The target was an archaeal PPC domain-containing protein.

Target sequence: MSTNYTVILDDNEDIFSALETFAKENEITYGMIISAKGAIKHFDIISHGQRGTVEKINYKREFEVNALSGKIDVKDGGIRIKMNALVSSSGFTPITGELLNGKVAGSLQIVIRKVDMKKMIEA

Starting nanobody (both chains numbered sequentially): QVQLQESGGGLVQPGGSLRLSCAASGRGYYSPRMGWFRQAPGKGREFVASINLNTGKTDYTDSVKGRFTISRDNAKNTMYLQMNNLKPEDTATYYCARRTSPTSITSPESYGHWGQGTQVTVSS

Here is the predicted structure of the unmutated complex.
């Protein structure tokens, strides 16, 4: 069984803090991040370079979020959020990688599916 | 489903004070932005104030600035509206609402979840 949520965040909200609060309020022990629409700023992203290098890159300006995927689960008594993003901005090659942090630019709408792991295990 | 419950309305003399409360619960659409709207007879719903429950950022319509204060209690997931120096033109049904659309925070159409309303009457 699953329940879909649409999470709507305002300008300058810290994305990870807001999703943590959302997960606690909605008793999410396992969630899938399905998609997003909007923009982010002041974020760090891990991407792979041409030669297989891993780079952590900080961007201060606004980027449109073209895709967002990942998961929310409980690890060591806390909420763990892992996300991969595809982002774009005029004059930049599109960027993809693991999103480590960031703030909402304008607004951000995230679709999250709550998965009931107890019912999946008991089946 | 988000459920909203207002309380704290009543009858008060001009210059008086009231404190409205709105408790939020339930699931579905989630936005940390909540607001208060009011509706006088024969008029549409008017934006009064809003707060982002995560950041504490507030917005007010001009006619209530300096008199009304919106606040939150994170532990209770509750929004408050402290109304001071009340005037007869503040008489209305007050609704709390939770945002469901990323459009304007002052537009009632941006809010998809509403309480039942609480009456505030300011008269001599």

All structures and effects on binding were computed, and none was measured in an assay.

## Mutant 1: Y30V, R33Q, N54I

Binder residues Y30 and R33 in CDR1 and N54 in CDR2 were mutated together. Their original contacts were unknown, as the starting design could not be placed reliably on the target. In this variant, predicted binding was weaker than in the starting design. Its placement was also uncertain, so no structural cause could be assigned, and the starting design remained the running best.

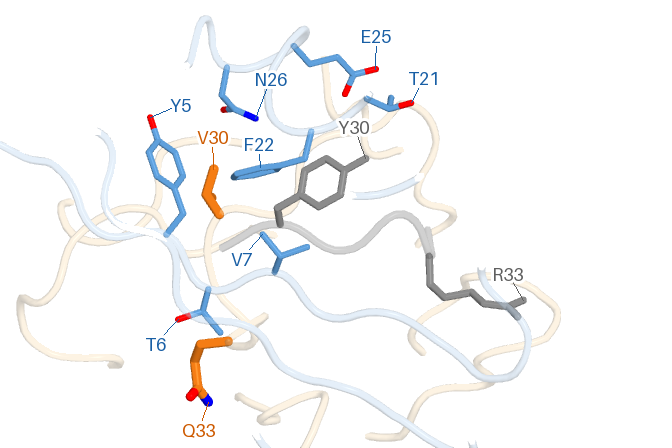
Y30V and R33Q near target Y5 to V7, T21, F22, E25 and N26, with old side chains gray, new ones orange and target residues blue. Here and below, any dashes link polar atoms that lie close in one sampled model; the text follows the consensus of the predictions, so the two can differ.

## Mutant 2: Y29D

Binder Y29, in CDR1, likewise had no assignable contacts. When introduced into this binder, Y29D greatly improved predicted binding. The complex now had a defined arrangement, in which D29 lay against target T6 and hydrogen-bonded to its backbone. A short carboxylate probably suited this exposed strand backbone better than a bulky ring. This mutant became the running best.

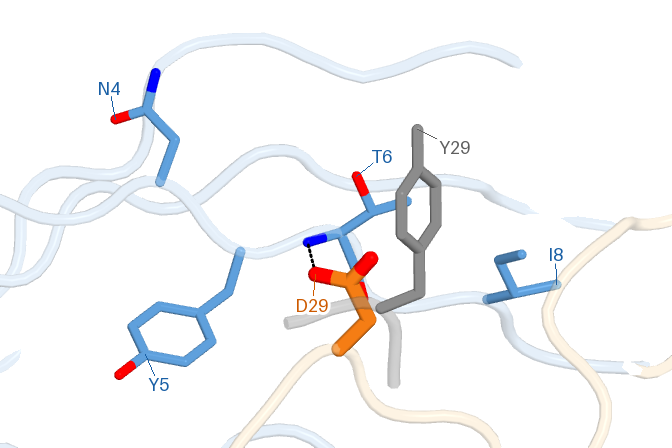
Y29D beside target N4, Y5, T6 and I8.

## Mutant 3: R98K

Binder R98, in CDR3, formed a salt bridge with E25 on a target helix. R98K left the nanobody a weaker predicted binder. K98 made no persistent contact, and binder P32 also lost its contact with target E13. Charge alone was apparently insufficient, perhaps because lysine lacks arginine's reach and forked hydrogen-bonding group. R98 was retained.

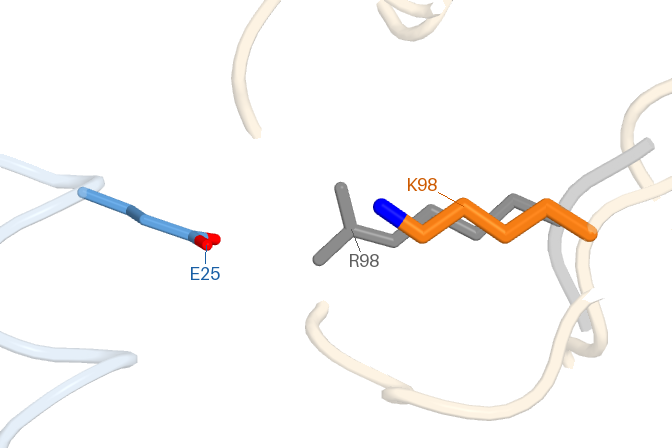
R98K with target E25.

## Mutant 4: D29F

Binder D29 rested against target T6 and hydrogen-bonded to its backbone. In the D29F variant, modelled binding was much weaker than in the running best, and the binder no longer had a dependable placement. Phenylalanine cannot make that side-chain hydrogen bond and, like the original tyrosine, was probably too bulky here. D29 was kept.

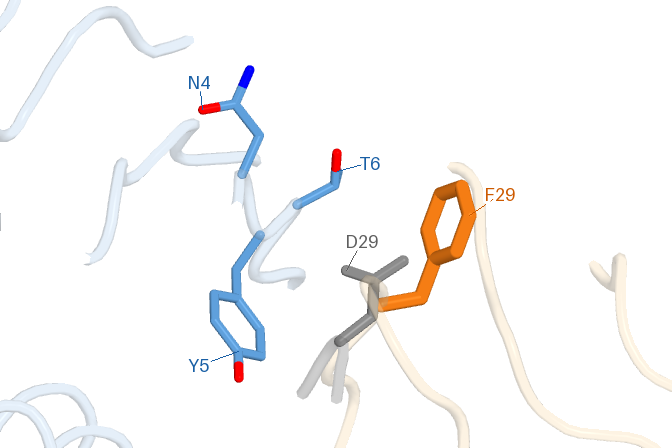
D29F beside target N4, Y5 and T6.

## Mutant 5: Y30R, P32L, N52D

In CDR1, binder Y30 paired its backbone with those of target T6 and I8, and contacted V7, L9, T21, F22 and E25. Binder P32 lay against target L9 and E13, while N52 in CDR2 hydrogen-bonded to D10 and E13.

Together, the mutations severely impaired predicted binding, and no reliable arrangement emerged. Plausible causes included a charge in a largely hydrophobic site, loss of proline's rigidity, and an aspartate facing two target acids, but these could not be separated. None was carried forward.

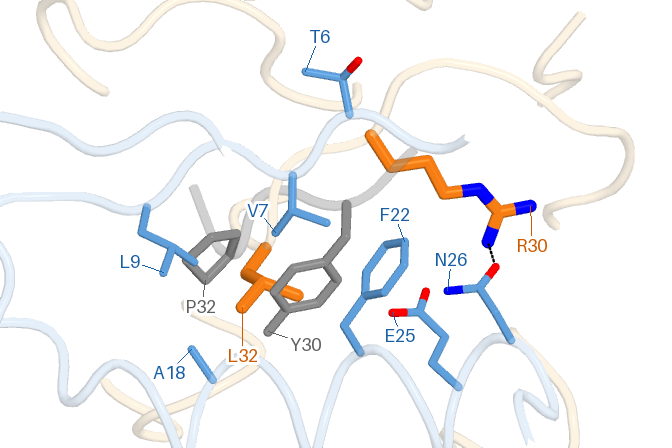
Y30R and P32L among target T6, V7, L9, A18, F22, E25 and N26.

## Mutant 6: G28Y

Binder G28, in CDR1, hydrogen-bonded through its backbone to target N26. G28Y left the nanobody a far weaker predicted binder, with an uncertain position on the target. The loop may have needed glycine's small size or backbone freedom to approach N26. G28 was retained.

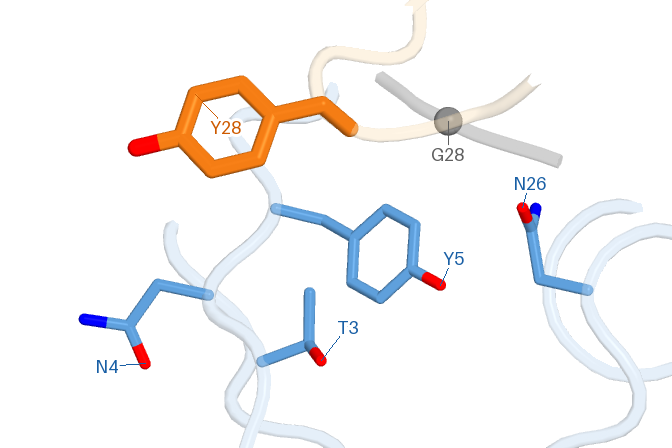
G28Y near target T3, N4, Y5 and N26.

## Mutant 7: D29Y, T100E, S101R

Binder D29, hydrogen-bonded to the target T6 backbone, was reverted to tyrosine, and CDR3 residues T100 and S101, which only grazed target I8, were given charges. In this variant, predicted binding was much weaker than in the running best, and the placement became unreliable. The reversion could have been enough, given the starting design's behavior, but the CDR3 mutations were not isolated. All three were discarded.

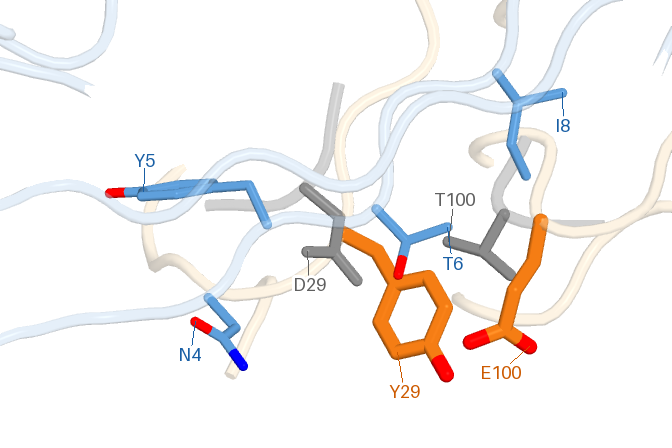
D29Y and T100E with target N4, Y5, T6 and I8.

## Mutant 8: R33H

Binder R33, in CDR1, formed a salt bridge with target D10. When introduced, R33H impaired modelled binding. H33 still hydrogen-bonded to D10, but the ion pair was gone. A shorter, mostly neutral side chain probably complemented this acid less well, and R33 was kept.

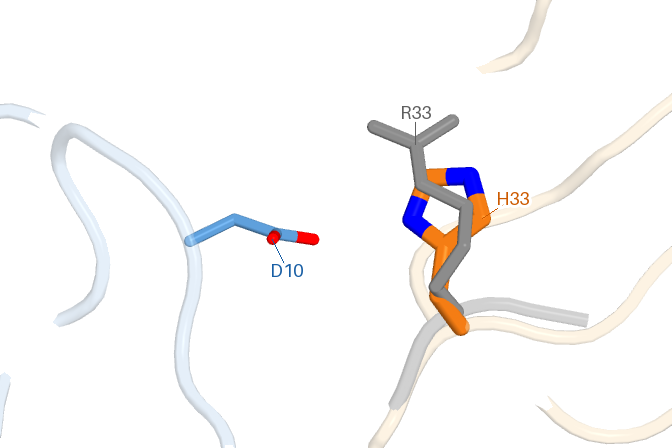
R33H with target D10.

## Mutant 9: N52T

Binder N52 hydrogen-bonded to target D10 and E13 and lay against E13. N52T left the nanobody a much weaker predicted binder. T52 touched both acids but hydrogen-bonded only to D10. The longer amide of asparagine, with two hydrogens to donate, seemed better able to bridge the pair. N52 stayed.

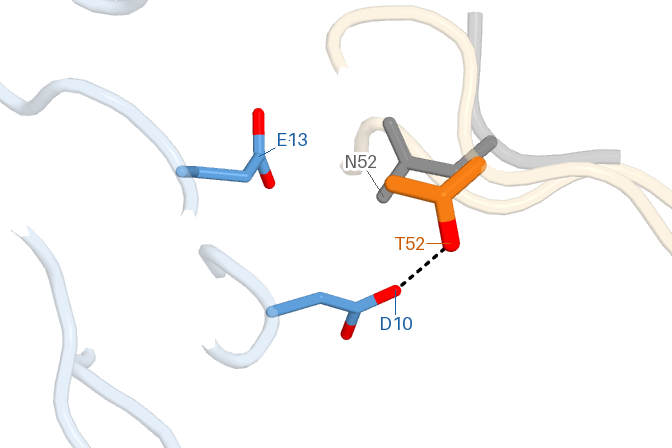
N52T with target D10 and E13.

## Mutant 10: R99K

Binder R99, in CDR3, formed a second salt bridge with target D10. In the R99K variant, predicted binding was weaker than in the running best. K99 preserved the salt bridge, so the contacts did not explain the decline. The mutation was not adopted.

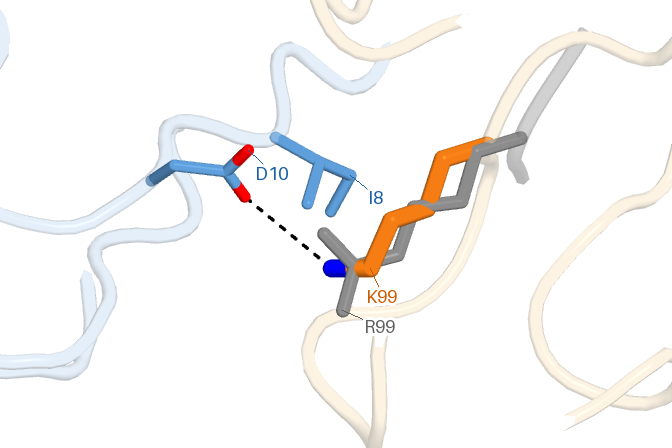
R99K near target I8 and D10.

## Mutant 11: R27F

Binder R27, in CDR1, contacted target N26 and formed a salt bridge with E27, but also sat close to the positively charged target K114. When introduced, R27F improved predicted binding. F27 lay against target E25, N26 and E27, at the end of the helix. Broader contact and relief of the repulsion from K114 probably outweighed the lost salt bridge. This mutant, carrying Y29D and R27F, became the running best.

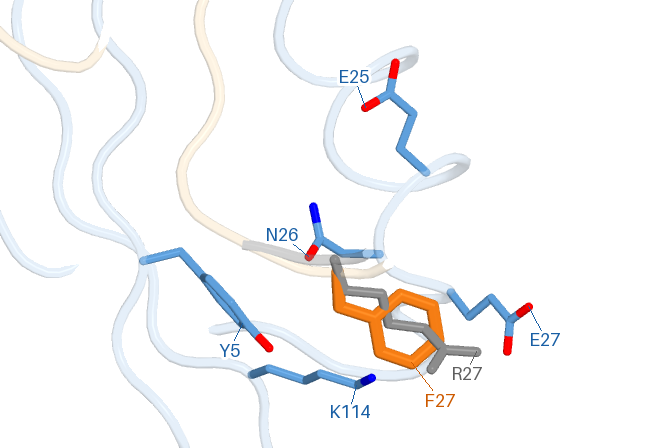
R27F among target Y5, E25, N26, E27 and K114.

## Mutant 12: T55V

Binder T55, in CDR2, rested against E13 in a target loop. T55V left the nanobody an about equally good binder in the prediction. Valine, similar in shape, made the same contact, suggesting that the hydroxyl contributed little. The running best kept T55.

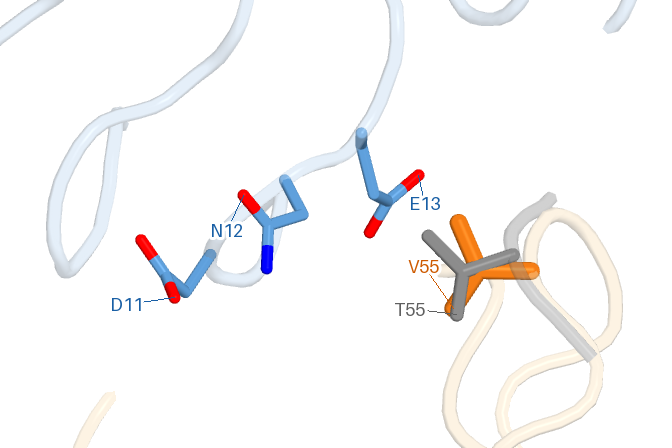
T55V beside target D11, N12 and E13.

## Mutant 13: R99K

Binder R99, still salt-bridged to target D10, was mutated again, now alongside F27. In this variant, modelled binding was far weaker than in the running best. K99 made only marginal contact with D10 this time. Lysine's ability to hold the salt bridge appeared to depend on its surroundings, and R99 was retained.

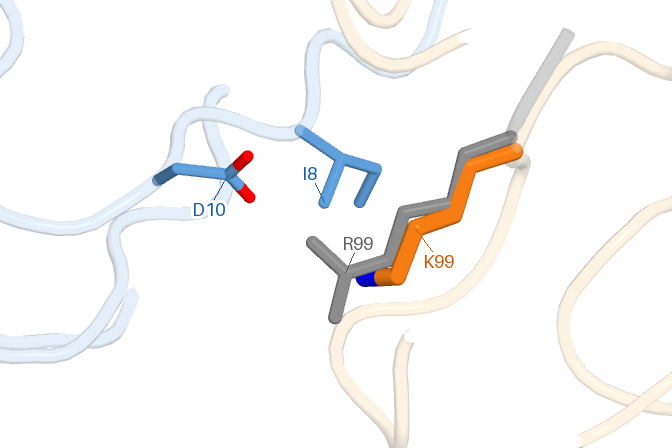
R99K, in the F27 background, near target I8 and D10.

## Mutant 14: L53F, R99K, T100I

Binder L53, in CDR2, had no persistent target contact, while in CDR3, R99 paired with target D10 and T100 grazed I8. Introduced together, the three mutations improved predicted binding.

F53 remained without steady contact, K99 formed the salt bridge with D10, and I100 still only brushed I8. Binder N54 gained a hydrogen bond to target S17. Since R99K alone had twice been unfavorable, its partners may have compensated by adjusting the loops, although no single mutation could be credited. All three entered the new running best.

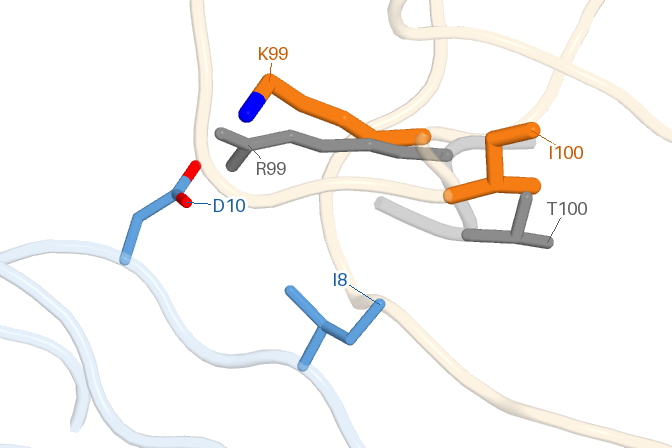
R99K and T100I near target I8 and D10.

## Mutant 15: G28K

Binder G28, whose backbone hydrogen-bonded to target N26, was changed to lysine. G28K left the nanobody a much weaker predicted binder that could not be positioned reliably. A flexible, charged side chain thus failed as tyrosine had, suggesting a problem of space or backbone geometry. G28 was kept.

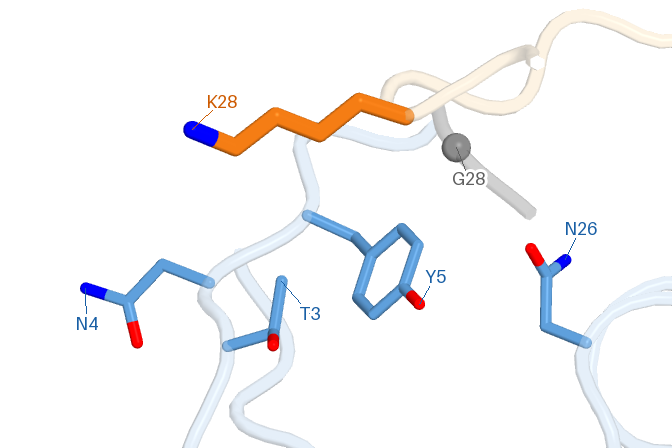
G28K near target T3, N4, Y5 and N26.

## Mutant 16: G28M

The same glycine, with its backbone bond to target N26, was changed to methionine. In the G28M variant, predicted binding was far weaker than in the running best, again without a defined placement. Aromatic, charged and flexible hydrophobic replacements had all failed, consistent with a need for glycine, although small side chains were not tried. The mutation was discarded.

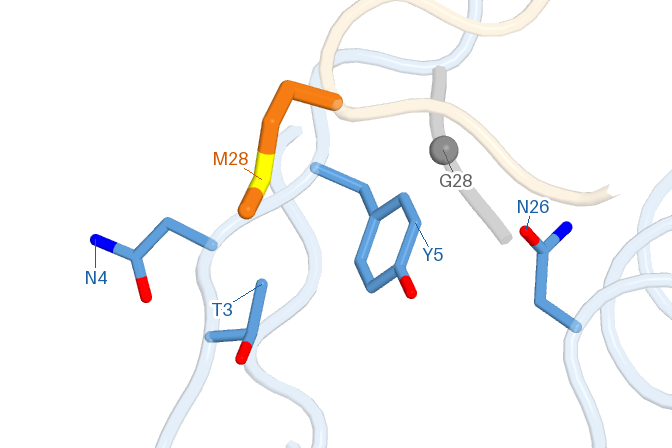
G28M near target T3, N4, Y5 and N26.

## The design and the target's preferences

The overall best was mutant 14, carrying R27F, Y29D, L53F, R99K and T100I. It had a confidently modelled interface and was predicted to bind far better than the starting design.

Final sequence: QVQLQESGGGLVQPGGSLRLSCAASGFGDYSPRMGWFRQAPGKGREFVASINFNTGKTDYTDSVKGRFTISRDNAKNTMYLQMNNLKPEDTATYYCARKISPTSITSPESYGHWGQGTQVTVSS

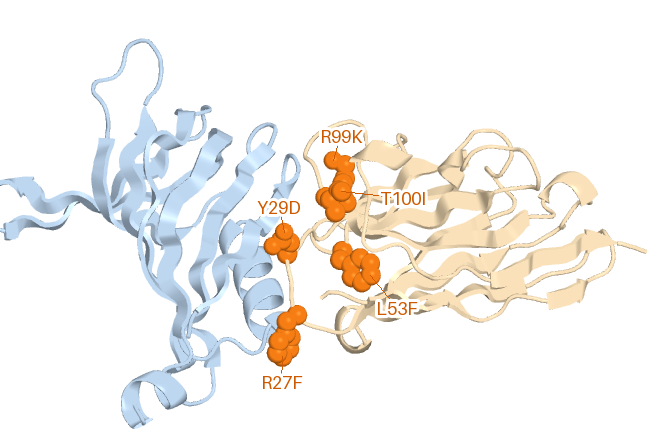
The final complex, with the target pale blue, the binder pale orange and side chains differing from the start shown as orange spheres.

The predictions favored a binder whose CDR1 ran along the target strand from T6 to I8. Aspartate at binder position 29 gave the decisive gain, and it, Y30 and S31 all hydrogen-bonded to that strand's backbone. The Y30 ring and P32 covered the adjoining surface, including target V7, L9 and F22, though neither was mutated alone. Near the end of the target helix, glycine was preferred at binder position 28, and phenylalanine over arginine at 27.

The target's acids called for positive charges and hydrogen-bond donors. Target E25 paired with binder R98 and framework N77, D10 with R33 and K99, and E13 with N52, while N54 reached D14 and S17. Arginine was favored at 33 and 98, and asparagine at 52. Lysine at 99 was accepted only alongside F53 and I100, whereas 55 tolerated threonine or valine.

The predictions argued against large side chains at binder position 28, aromatic rings at 29 and, probably, positive charge near target K114. They also disfavored shortening the side chains that engaged the target's acids without other changes, even when the substitution looked conservative.